User: The target is fluoroacetyl-CoA thioesterase from Actinomycetes: MKVQPGLSAEFRVEVGATDTAVAVGSGDVAVLATPRVVALAEHATVLALRGRLSSAQTSVGIEVSVRHRRPSPPGTVLTVAARLAEVDGPRLAFRVVVHDGDLPVADGTIRRTIVDRASFLARAGER

The starting antibody Fv is: VH: QVQLVQSGAEVKKPGASVKVSCKAFGYTFTDYLIHWVRQAPGQGLEWVGWINLDDDNPNYAQKFQGRVTMTRDTSISTAYMELSRLRSDDTAVYYCARGDKDSQLIDIWGQGTMVTVSS VL: DIQMTQSPSSVSASVGDRVTIACRASESVYSLLNWYQQRPGKAPQLLIYAASNLQSGVPSRFSGSGSGTDFTLTINSLQPEDFATYYCQQNWFTYLTFGGGTKLEIK

Computed backbone of the complex, before any changes:
Amino acid sequence: MKVQPGLSAEFRVEVGATDTAVAVGSGDVAVLATPRVVALAEHATVLALRGRLSSAQTSVGIEVSVRHRRPSPPGTVLTVAARLAEVDGPRLAFRVVVHDGDLPVADGTIRRTIVDRASFLARAGER
Amino acid sequence: QVQLVQSGAEVKKPGASVKVSCKAFGYTFTDYLIHWVRQAPGQGLEWVGWINLDDDNPNYAQKFQGRVTMTRDTSISTAYMELSRLRSDDTAVYYCARGDKDSQLIDIWGQGTMVTVSS
Amino acid sequence: DIQMTQSPSSVSASVGDRVTIACRASESVYSLLNWYQQRPGKAPQLLIYAASNLQSGVPSRFSGSGSGTDFTLTINSLQPEDFATYYCQQNWFTYLTFGGGTKLEIK
């Protein structure tokens, strides 16, 4: 199936105590950690490609540019969305957003590249 | 100061092509992308497309796919939009505009170039 | 493409008035909705980005609100320089789209 601009996905998630900056070691406050925001946004990009790659293919993240605009304490329910904005051969650029209801929490761009699964894993084991 | 300066007005006949230039000043040209937006007389704004650092992968509005070509010359900080097979309803002011490379947010606009298509 | 619908298409108001302008997207654009001001004969200028953030140099009498499909631009205490056409525009989808514009005229 074709990978083309416009592919999208959305999911909801509740911020847990293990998602906080203090819990993941990225700061000393008990609000949603920026690295965790990145992980959630990246997950949305994976969901947007679900069913669009052959079984021999996968995609890997290669670049992240995300602005984390609002703190989210544990218990906050987030909406996380990604949309494929550009396709350049195997290189993919996704626009991503994270919301707490109507309140923007984060937005940005995540880049992925499509690779052959077996070849990629073989090269990752080499020095 | 940050600004975009466009080429002068053009008068064309139906069926011809036009190429509008947009020269950037006061910022690092390759850190941003360039949008093109047009406005027919008395009408609203219509997005034509954008081009990033890679001239081989511009993004065009579906309406213009197959008739528009966007390019850039980074050595002179200049972007170009060429529109072919012109029709009278292509008469408009054509703006170039600077866009954030990550969000595509348009923040700075050129002065506009009037393109008139008449027989 | 995501259709952006503005209302009203025009409005007459006096200096000092409070004016609101609505923008509706045909599907959710989350908070990725921007507002531009275009004075007669001039290029547009960015006023508000990401629904509610004022661009640098924009007076605080301008404000934006909304998320999803419904957005509002508010101008408190209109000044003479505010008589212009206002456009909403979404940058969630790759193919950017603008609203049809709202012309704000002096009464």
């Amino acid at each position: 199936m074709k990978v083309q601009p416009g592919l999208s996905a959305e999911f909801r998630v509740e911020v847990g105590a293990t998602d906080t900056a203090v819990a993941v070691g990225s700061g000393d406050v008990a609000v949603l950690a920026t690295p965790r925001v990145v992980a959630l946004a990246e997950h949305a990009t994976v969901l947007a490609l679900r069913g669009r790659l052959s079984s021999a293919q996968t995609s890997v993240g290669i670049e992240v540019s995300v602005r984390h605009r609002r703190p989210s304490p544990p218990g906050t329910v987030l909406t996380v969305a990604a949309r494929l904005a550009e396709v350049d051969g195997p290189r993919l650029a996704f626009r991503v957003v994270v919301h707490d209801g109507d309140l923007p929490v984060a937005d940005g761009t995540i880049r992925r590249t499509i690779v052959d699964r077996a070849s990629f894993l073989a090269r990752a084991g080499e020095r | 100061q940050v600004q975009l300066v466009q080429s002068g007005a053009e008068v064309k006949k139906p069926g011809a092509s036009v190429k509008v230039s947009c020269k950037a000043f006061g910022y690092t040209f390759t850190d941003y992308l360039i949008h093109w937006v047009r406005q027919a007389p008395g009408q609203g704004l219509e997005w034509v497309g954008w081009i990033n650092l890679d001239d081989d992968n511009p993004n065009y509005a579906q309406k213009f796919q197959g008739r528009v070509t966007m390019t850039r010359d980074t050595s002179i900080s200049t972007a170009y939009m060429e529109l072919s097979r012109l029709r009278s309803d292509d008469t408009a002011v054509y703006y170039c505009a600077r866009g954030d490379k990550d969000s595509q947010l348009i923040d700075i606009w050129g002065q506009g170039t009037m393109v008139t298509v008449s027989s | 493409d995501i259709q952006m619908t503005q209302s009203p298409s025009s409005v007459s108001a006096s200096v000092g008035d409070r004016v609101t302008i609505a923008c509706r997207a045909s599907e959710s654009v989350y908070s990725l909705l921007n507002w531009y001001q275009q004075r007669p004969g001039k290029a547009p200028q960015l006023l508000i980005y990401a629904a509610s953030n004022l661009q640098s140099g924009v007076p605080s009498r301008f404000s934006g609100s909304g998320s999803g499909t419904d957005f509002t631009l508010t101008i408190n205490s209109l000044q003479p320089e505010d008589f212009a056409t206002y456009y909403c525009q979404q940058n969630w989808f790759t193919y950017l789209t603008f609203g049809g514009g709202t012309k704000l005229e002096i009464k």

Reply: None of these binders has been made or tested, so every structure and binding outcome here is a prediction.

User: Numbering each chain sequentially, is binding better after heavy-chain p.Trp50Asn and p.Ser103Gln with light-chain p.Leu32Asp?

Reply: No, it's predicted to be worse. Originally, heavy-chain Trp50 rests against target Glu86, the heavy-chain Ser103 backbone hydrogen-bonds to target Arg95, and light-chain Leu32 touches target Val97. The variant can't be placed reliably, so its contacts are unknown. The starting design remains the current lead.

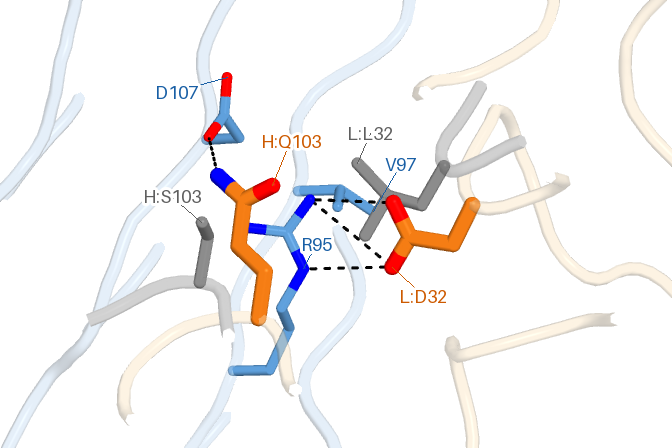
Heavy-chain p.Ser103Gln and light-chain p.Leu32Asp near target Arg95 and Val97, with old side chains gray, new ones orange and target residues blue. These views use one predicted model apiece and draw its polar contacts as dashes; the text goes by what most predictions agree on, which may be fewer bonds.

User: I'm worried light-chain p.Ser31Thr, p.Phe93Pro and p.Thr94Asn might wreck binding. Should I be?

Reply: Yes, binding is predicted to worsen. In the current lead's light chain, Ser31 hydrogen-bonds to target His99, Phe93 lies against target Gly6 and Arg83, and Thr94 bonds to target Ala85's backbone. Proline might distort the loop, but no dependable complex emerges to show it.

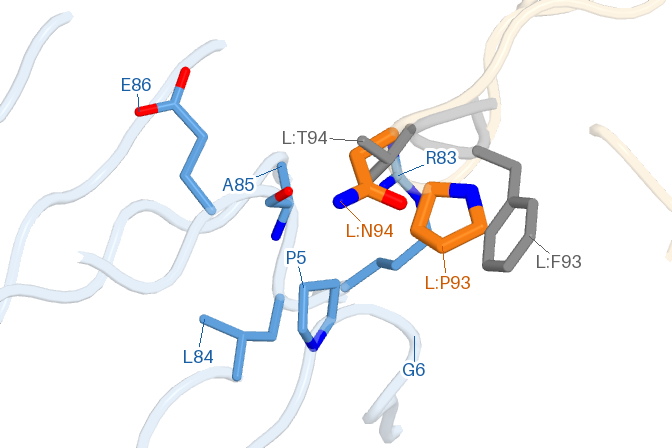
Light-chain p.Thr94Asn and p.Phe93Pro, overlaid on the earlier pose, near target Gly6, Arg83 and Ala85.

User: Does heavy-chain p.Trp50His with light-chain p.Trp92Tyr and p.Phe93Glu make a weaker or stronger partner?

Reply: Weaker, the prediction suggests. Light-chain Trp92 spreads across target Ala81, Ala82, Arg83, Arg95 and Val97. Tyrosine may cover that strand surface less fully, though the variant's placement is uncertain and the other mutations also replace contacting rings.

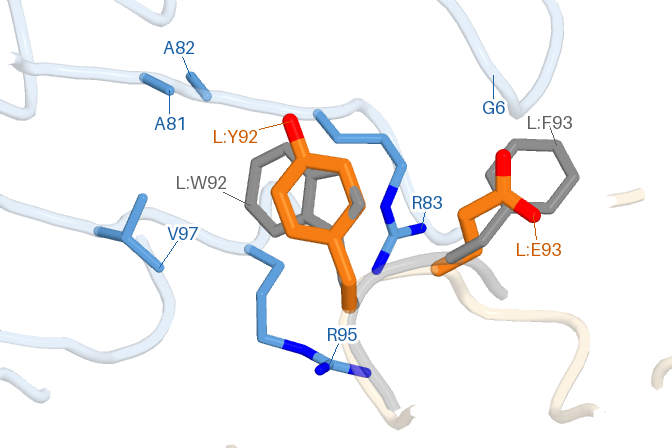
Light-chain p.Trp92Tyr and p.Phe93Glu, overlaid on the earlier pose, near target Gly6, Arg83 and Arg95.

User: Do heavy-chain p.Asn57Ser and p.Asp100Asn with light-chain p.Trp92Asn cost us anything?

Reply: Yes, predicted binding falls. Heavy-chain Asn57 only grazes the target, and heavy-chain Asp100 makes no lasting contact. Losing the broad tryptophan ring is therefore the likeliest cause, although it isn't isolated and the new contacts are unresolved.

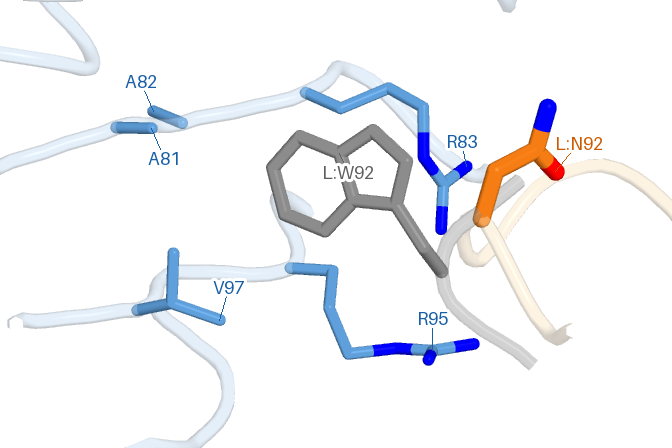
Light-chain p.Trp92Asn, overlaid on the earlier pose, near target Ala81, Arg83 and Val97.

User: Is it true that light-chain p.Tyr30Phe would leave binding unaffected?

Reply: No, binding is expected to drop. The tyrosine hydrogen-bonds to target Glu10 and nestles against target Ala81, Val97 and His99. The variant has no clear binding position, but since only the hydroxyl is removed, that hydrogen bond probably matters.

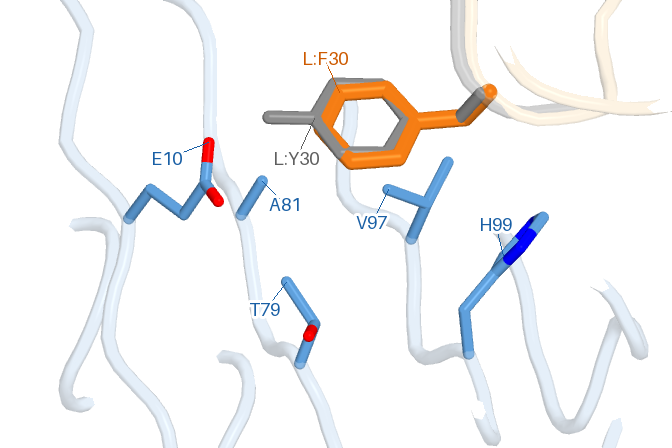
Light-chain p.Tyr30Phe beside target Glu10, Ala81, Val97 and His99.

User: Does the light-chain p.Thr94Tyr variant bind more tightly or more loosely than the current lead?

Reply: More loosely, as modelled. Threonine sits against target Ala85 and hydrogen-bonds to its backbone. Tyrosine may be too large to do likewise, though its fit remains undetermined.

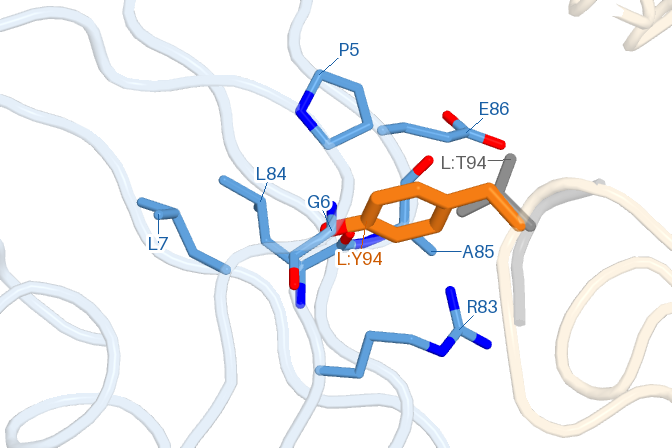
Light-chain p.Thr94Tyr, overlaid on the earlier pose, near target Pro5, Leu84 and Ala85.

User: Is binding better after heavy-chain p.Asp102Asn with light-chain p.Ser52Thr and p.Phe93Ser, or not?

Reply: It's computed to be worse. Heavy-chain Asp102 hydrogen-bonds to target Ser65 and, through its own backbone, target Thr109, while light-chain Ser52 has no stable contact. Without a trustworthy structure, the lost charge and the lost ring both remain suspects.

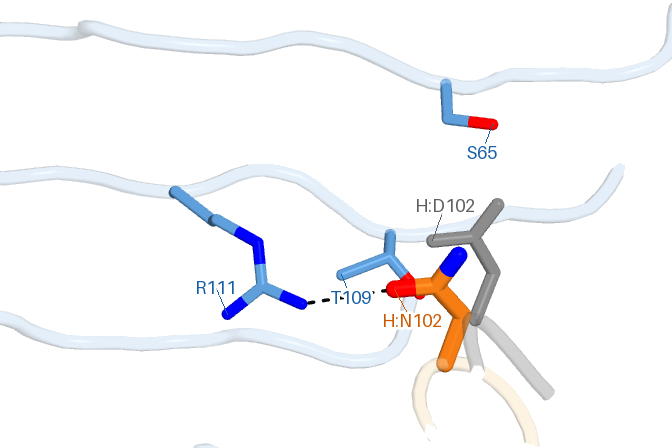
Heavy-chain p.Asp102Asn beside target Ser65, Thr109 and Arg111.

User: Should I worry about heavy-chain p.Asp100Ile and p.Gln104Arg with light-chain p.Asn91Asp?

Reply: Yes, binding is predicted to suffer. Heavy-chain Gln104 and the light-chain Asn91 backbone both hydrogen-bond to target Arg95. The incoming arginine might repel that positive residue, but the variant's arrangement is too uncertain to tell.

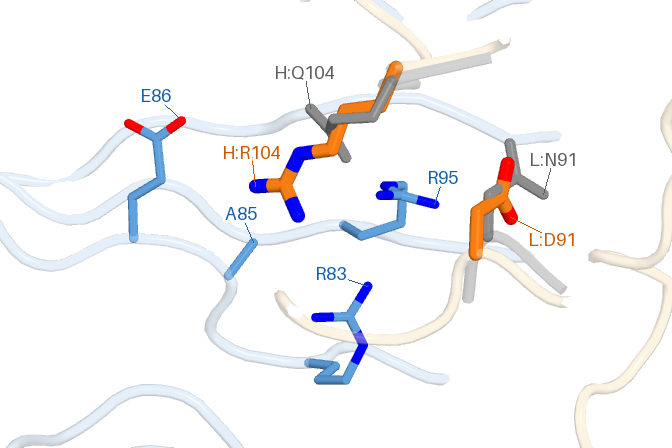
Heavy-chain p.Gln104Arg and light-chain p.Asn91Asp, overlaid on the earlier pose, near target Arg83 and Arg95.

User: Is the variant with light-chain p.Leu32Asn and p.Phe93Arg a weaker or stronger partner?

Reply: Weaker, by prediction, with no settled binding geometry. Polar asparagine replaces a hydrophobic contact with target Val97, and arginine brings positive charge to a position beside target Arg83. Either could hurt.

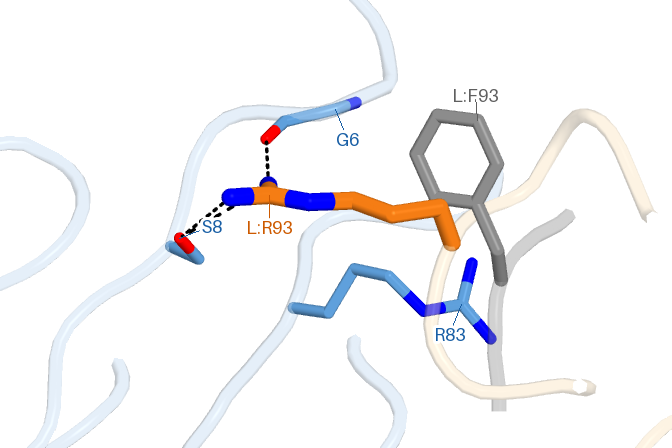
Light-chain p.Phe93Arg beside target Gly6, Ser8 and Arg83.

User: Do light-chain p.Ser31Ile and p.Leu32Ile cost any binding?

Reply: Yes, modelled binding declines. Isoleucine lacks the hydroxyl serine offers target His99, and it branches differently from the leucine touching target Val97. Both are tentative explanations, since the variant doesn't dock convincingly.

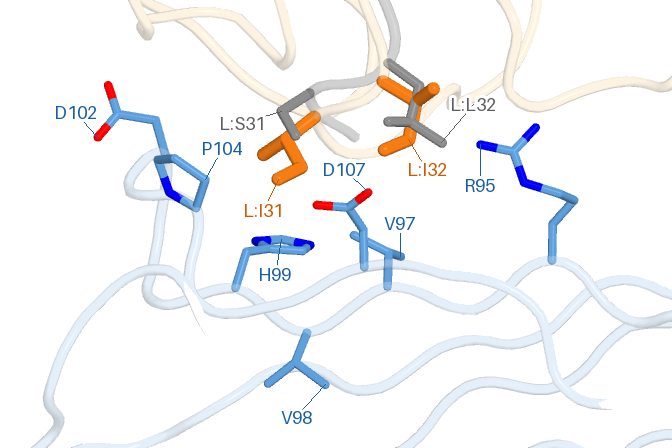
Light-chain p.Ser31Ile and p.Leu32Ile beside target Val97, His99 and Pro104.

User: Would light-chain p.Thr94Ser leave binding unaffected?

Reply: No, predicted binding drops. Serine keeps a hydroxyl but lacks threonine's methyl group, which may help it fit against target Ala85 in this particular design. No reliable new contacts confirm that.

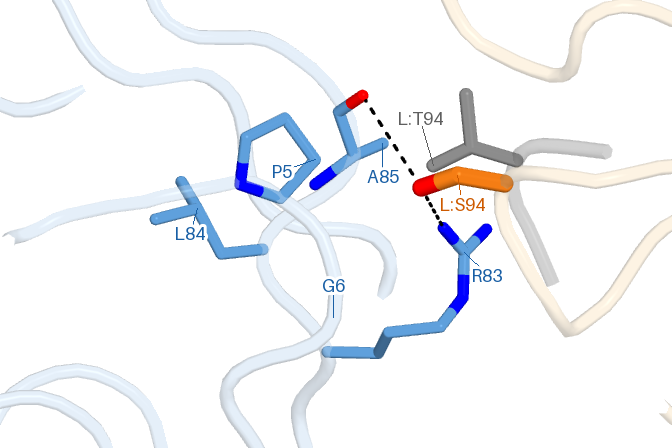
Light-chain p.Thr94Ser beside target Pro5, Leu84 and Ala85.

User: With heavy-chain p.Gln104Glu and light-chain p.Tyr30Lys, is binding tighter or looser?

Reply: Looser, as computed. Glutamate could in principle pair with target Arg95, and lysine with target Glu10, but no credible complex supports either pairing. Losing the tyrosine's hydrogen bond and ring contacts plausibly contributes.

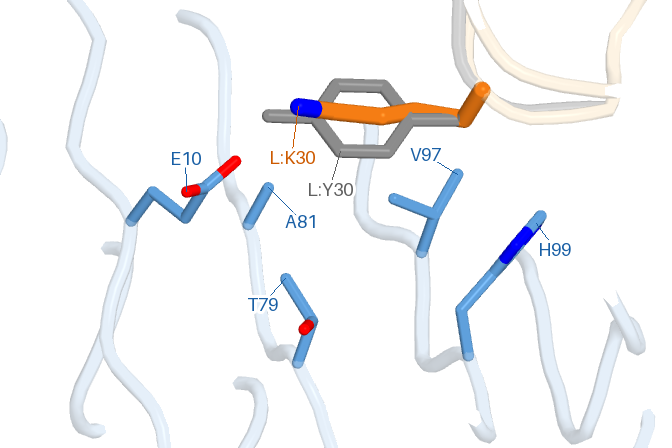
Light-chain p.Tyr30Lys, overlaid on the earlier pose, near target Glu10, Val97 and His99.

User: Is binding better after heavy-chain p.Asp54Lys with light-chain p.Thr94Ile and p.Tyr95Ile?

Reply: No, it's predicted to be worse, so the starting design is still the current lead. Heavy-chain Asp54 has no persistent contact, and light-chain Tyr95 merely brushes target Pro5. Losing threonine's hydrogen bond to target Ala85 may matter, though the new interface is undefined.

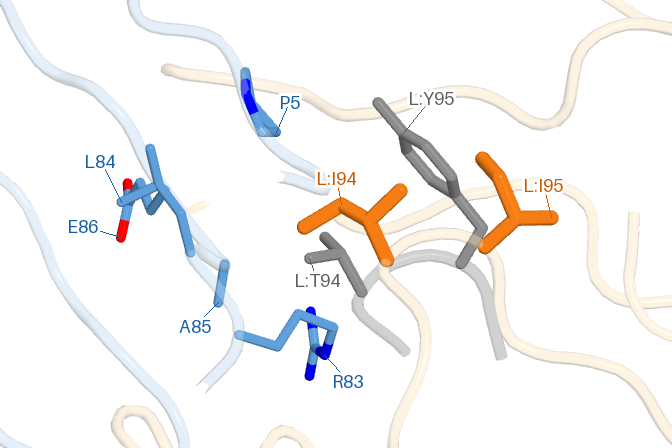
Light-chain p.Thr94Ile and p.Tyr95Ile beside target Pro5 and Ala85.

User: I'm worried heavy-chain p.Asp54Lys alone might wreck binding. Should I be?

Reply: No, it's expected to enhance binding, and this becomes the current lead. Neither side chain steadily touches the target, so the benefit seems indirect, perhaps a better charge match near target Asp88. Elsewhere, heavy-chain Asn57 gains a hydrogen bond to target Glu86, heavy-chain Asp102 a salt bridge with target Arg111, and light-chain Thr94 contact with target Pro5. This implicates the light-chain mutations in the previous step's loss.

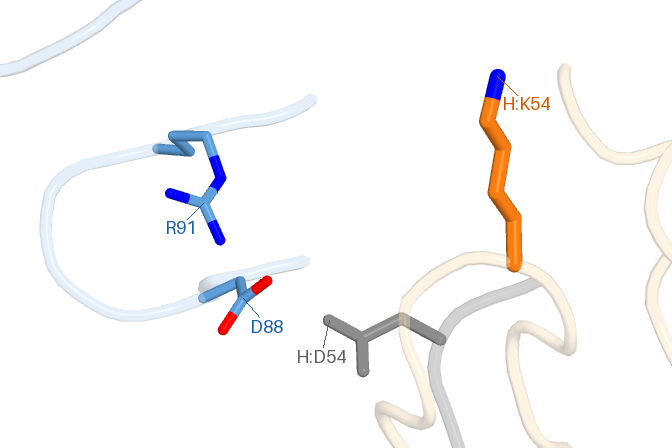
Heavy-chain p.Asp54Lys with target Asp88 and Arg91.

User: Does adding heavy-chain p.Asp55Asn and light-chain p.Phe93Asn make a weaker or stronger partner?

Reply: Far stronger, the prediction suggests, and both join the current lead. Heavy-chain Asp55 sits near the similarly negative target Glu86 and Asp88, whereas neutral asparagine hydrogen-bonds to both. Light-chain Asn93 only skims target Arg83, giving up the ring's packing, and heavy-chain Asn57 loses contact with target Asp88. Relieved repulsion probably drives the gain, but neither mutation is tried alone.

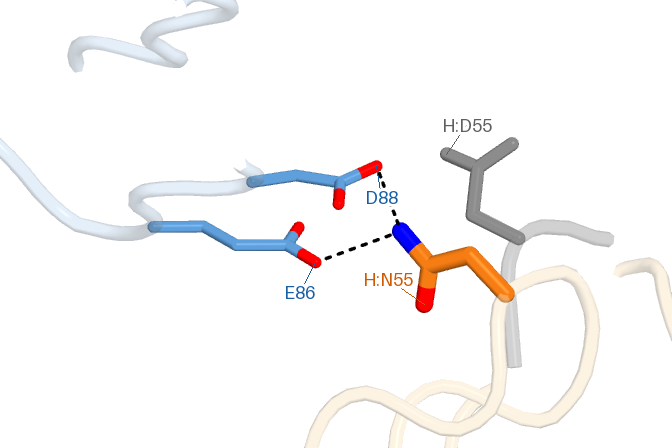
Heavy-chain p.Asp55Asn beside target Glu86 and Asp88.

User: Does light-chain p.Thr94Ser cost us anything in this background?

Reply: No, predicted binding roughly holds, and the current lead keeps threonine. Both residues touch target Pro5 and hydrogen-bond to the backbones of target Gly6 and Leu84. The position has different partners than at the start, which may explain why the methyl now seems dispensable.

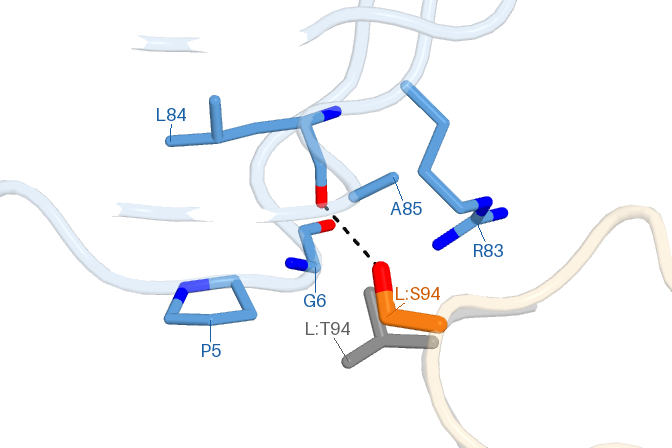
Light-chain p.Thr94Ser beside target Pro5, Gly6 and Leu84.

User: Is it true that heavy-chain p.Asp102Ile with light-chain p.Ser31Thr and p.Leu32Glu would leave binding unaffected?

Reply: No, binding is predicted to rise, and all three enter the current lead. Heavy-chain Ile102 gives up aspartate's salt bridge with target Arg111, keeps contact with target Thr109, and adds packing against target Ala85 and Arg95, while its backbone hydrogen-bonds to target Arg83. Light-chain Glu32 forms a salt bridge with target Arg95, where leucine only rests against it. Light-chain Thr31 settles onto target Pro104, which serine scarcely reaches.

Elsewhere in the heavy chain, Lys54 pairs with target Asp88, Asn55 bonds to target Val87's backbone, and Trp50 meets target Pro5. Target Glu86 loses its packing with heavy-chain Trp50 and Asn52 and its hydrogen bond from heavy-chain Asn55. No single mutation can take the credit.

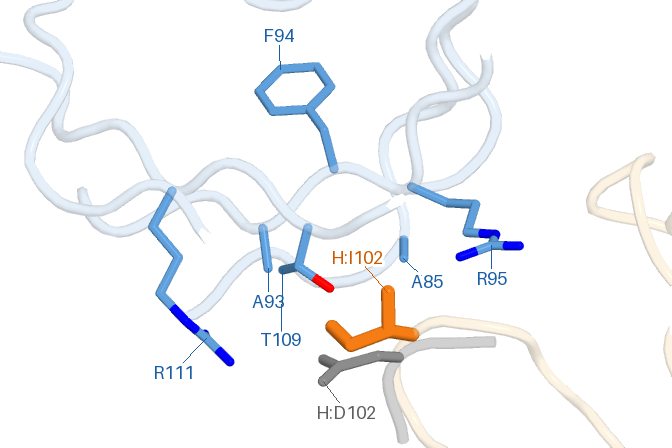
Heavy-chain p.Asp102Ile, with the old binder overlaid on the new pose, near target Ala85, Arg95, Thr109 and Arg111.

User: Which design is best overall?

Reply: That last one, predicted to bind far better than the start: VH: QVQLVQSGAEVKKPGASVKVSCKAFGYTFTDYLIHWVRQAPGQGLEWVGWINLKNDNPNYAQKFQGRVTMTRDTSISTAYMELSRLRSDDTAVYYCARGDKISQLIDIWGQGTMVTVSS VL: DIQMTQSPSSVSASVGDRVTIACRASESVYTELNWYQQRPGKAPQLLIYAASNLQSGVPSRFSGSGSGTDFTLTINSLQPEDFATYYCQQNWNTYLTFGGGTKLEIK

It carries heavy-chain p.Asp54Lys, p.Asp55Asn and p.Asp102Ile, and light-chain p.Ser31Thr, p.Leu32Glu and p.Phe93Asn.

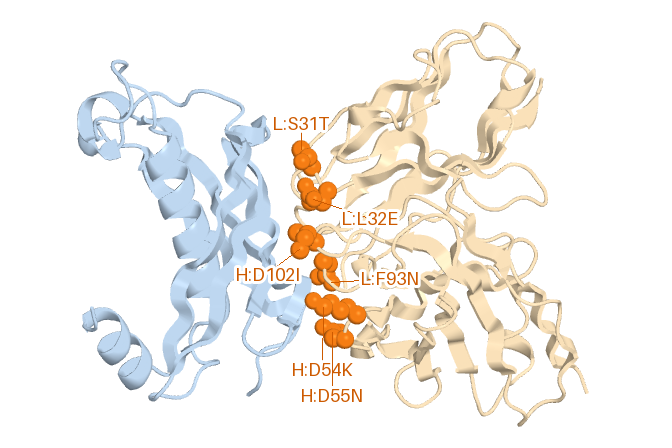
The final complex, with the target pale blue, the binder pale orange and the mutated side chains as orange spheres.

User: What does this target want from a binder?

Reply: The predictions favor aromatic cover for its strands: light-chain Trp92 across target Ala81 to Arg83, Arg95 and Val97, and light-chain Tyr30 with its hydroxyl at target Glu10. Light-chain position 94 suits a small hydroxyl-bearing residue.

They also favor complementary charge. Around acidic target Glu86 and Asp88, that means positive heavy-chain Lys54 and Lys101 and neutral, polar heavy-chain Asn52 and Asn55. Target Arg95 suits acidic light-chain Glu32 and hydrophobic heavy-chain Ile102, a pairing supported only together with light-chain Thr31.

The predictions argue against negative charge facing the acidic patch, removing light-chain Tyr30's hydroxyl, and a bulky ring at light-chain position 94. Shrinking light-chain Trp92 also looks unfavorable, though that evidence comes only from combined mutations.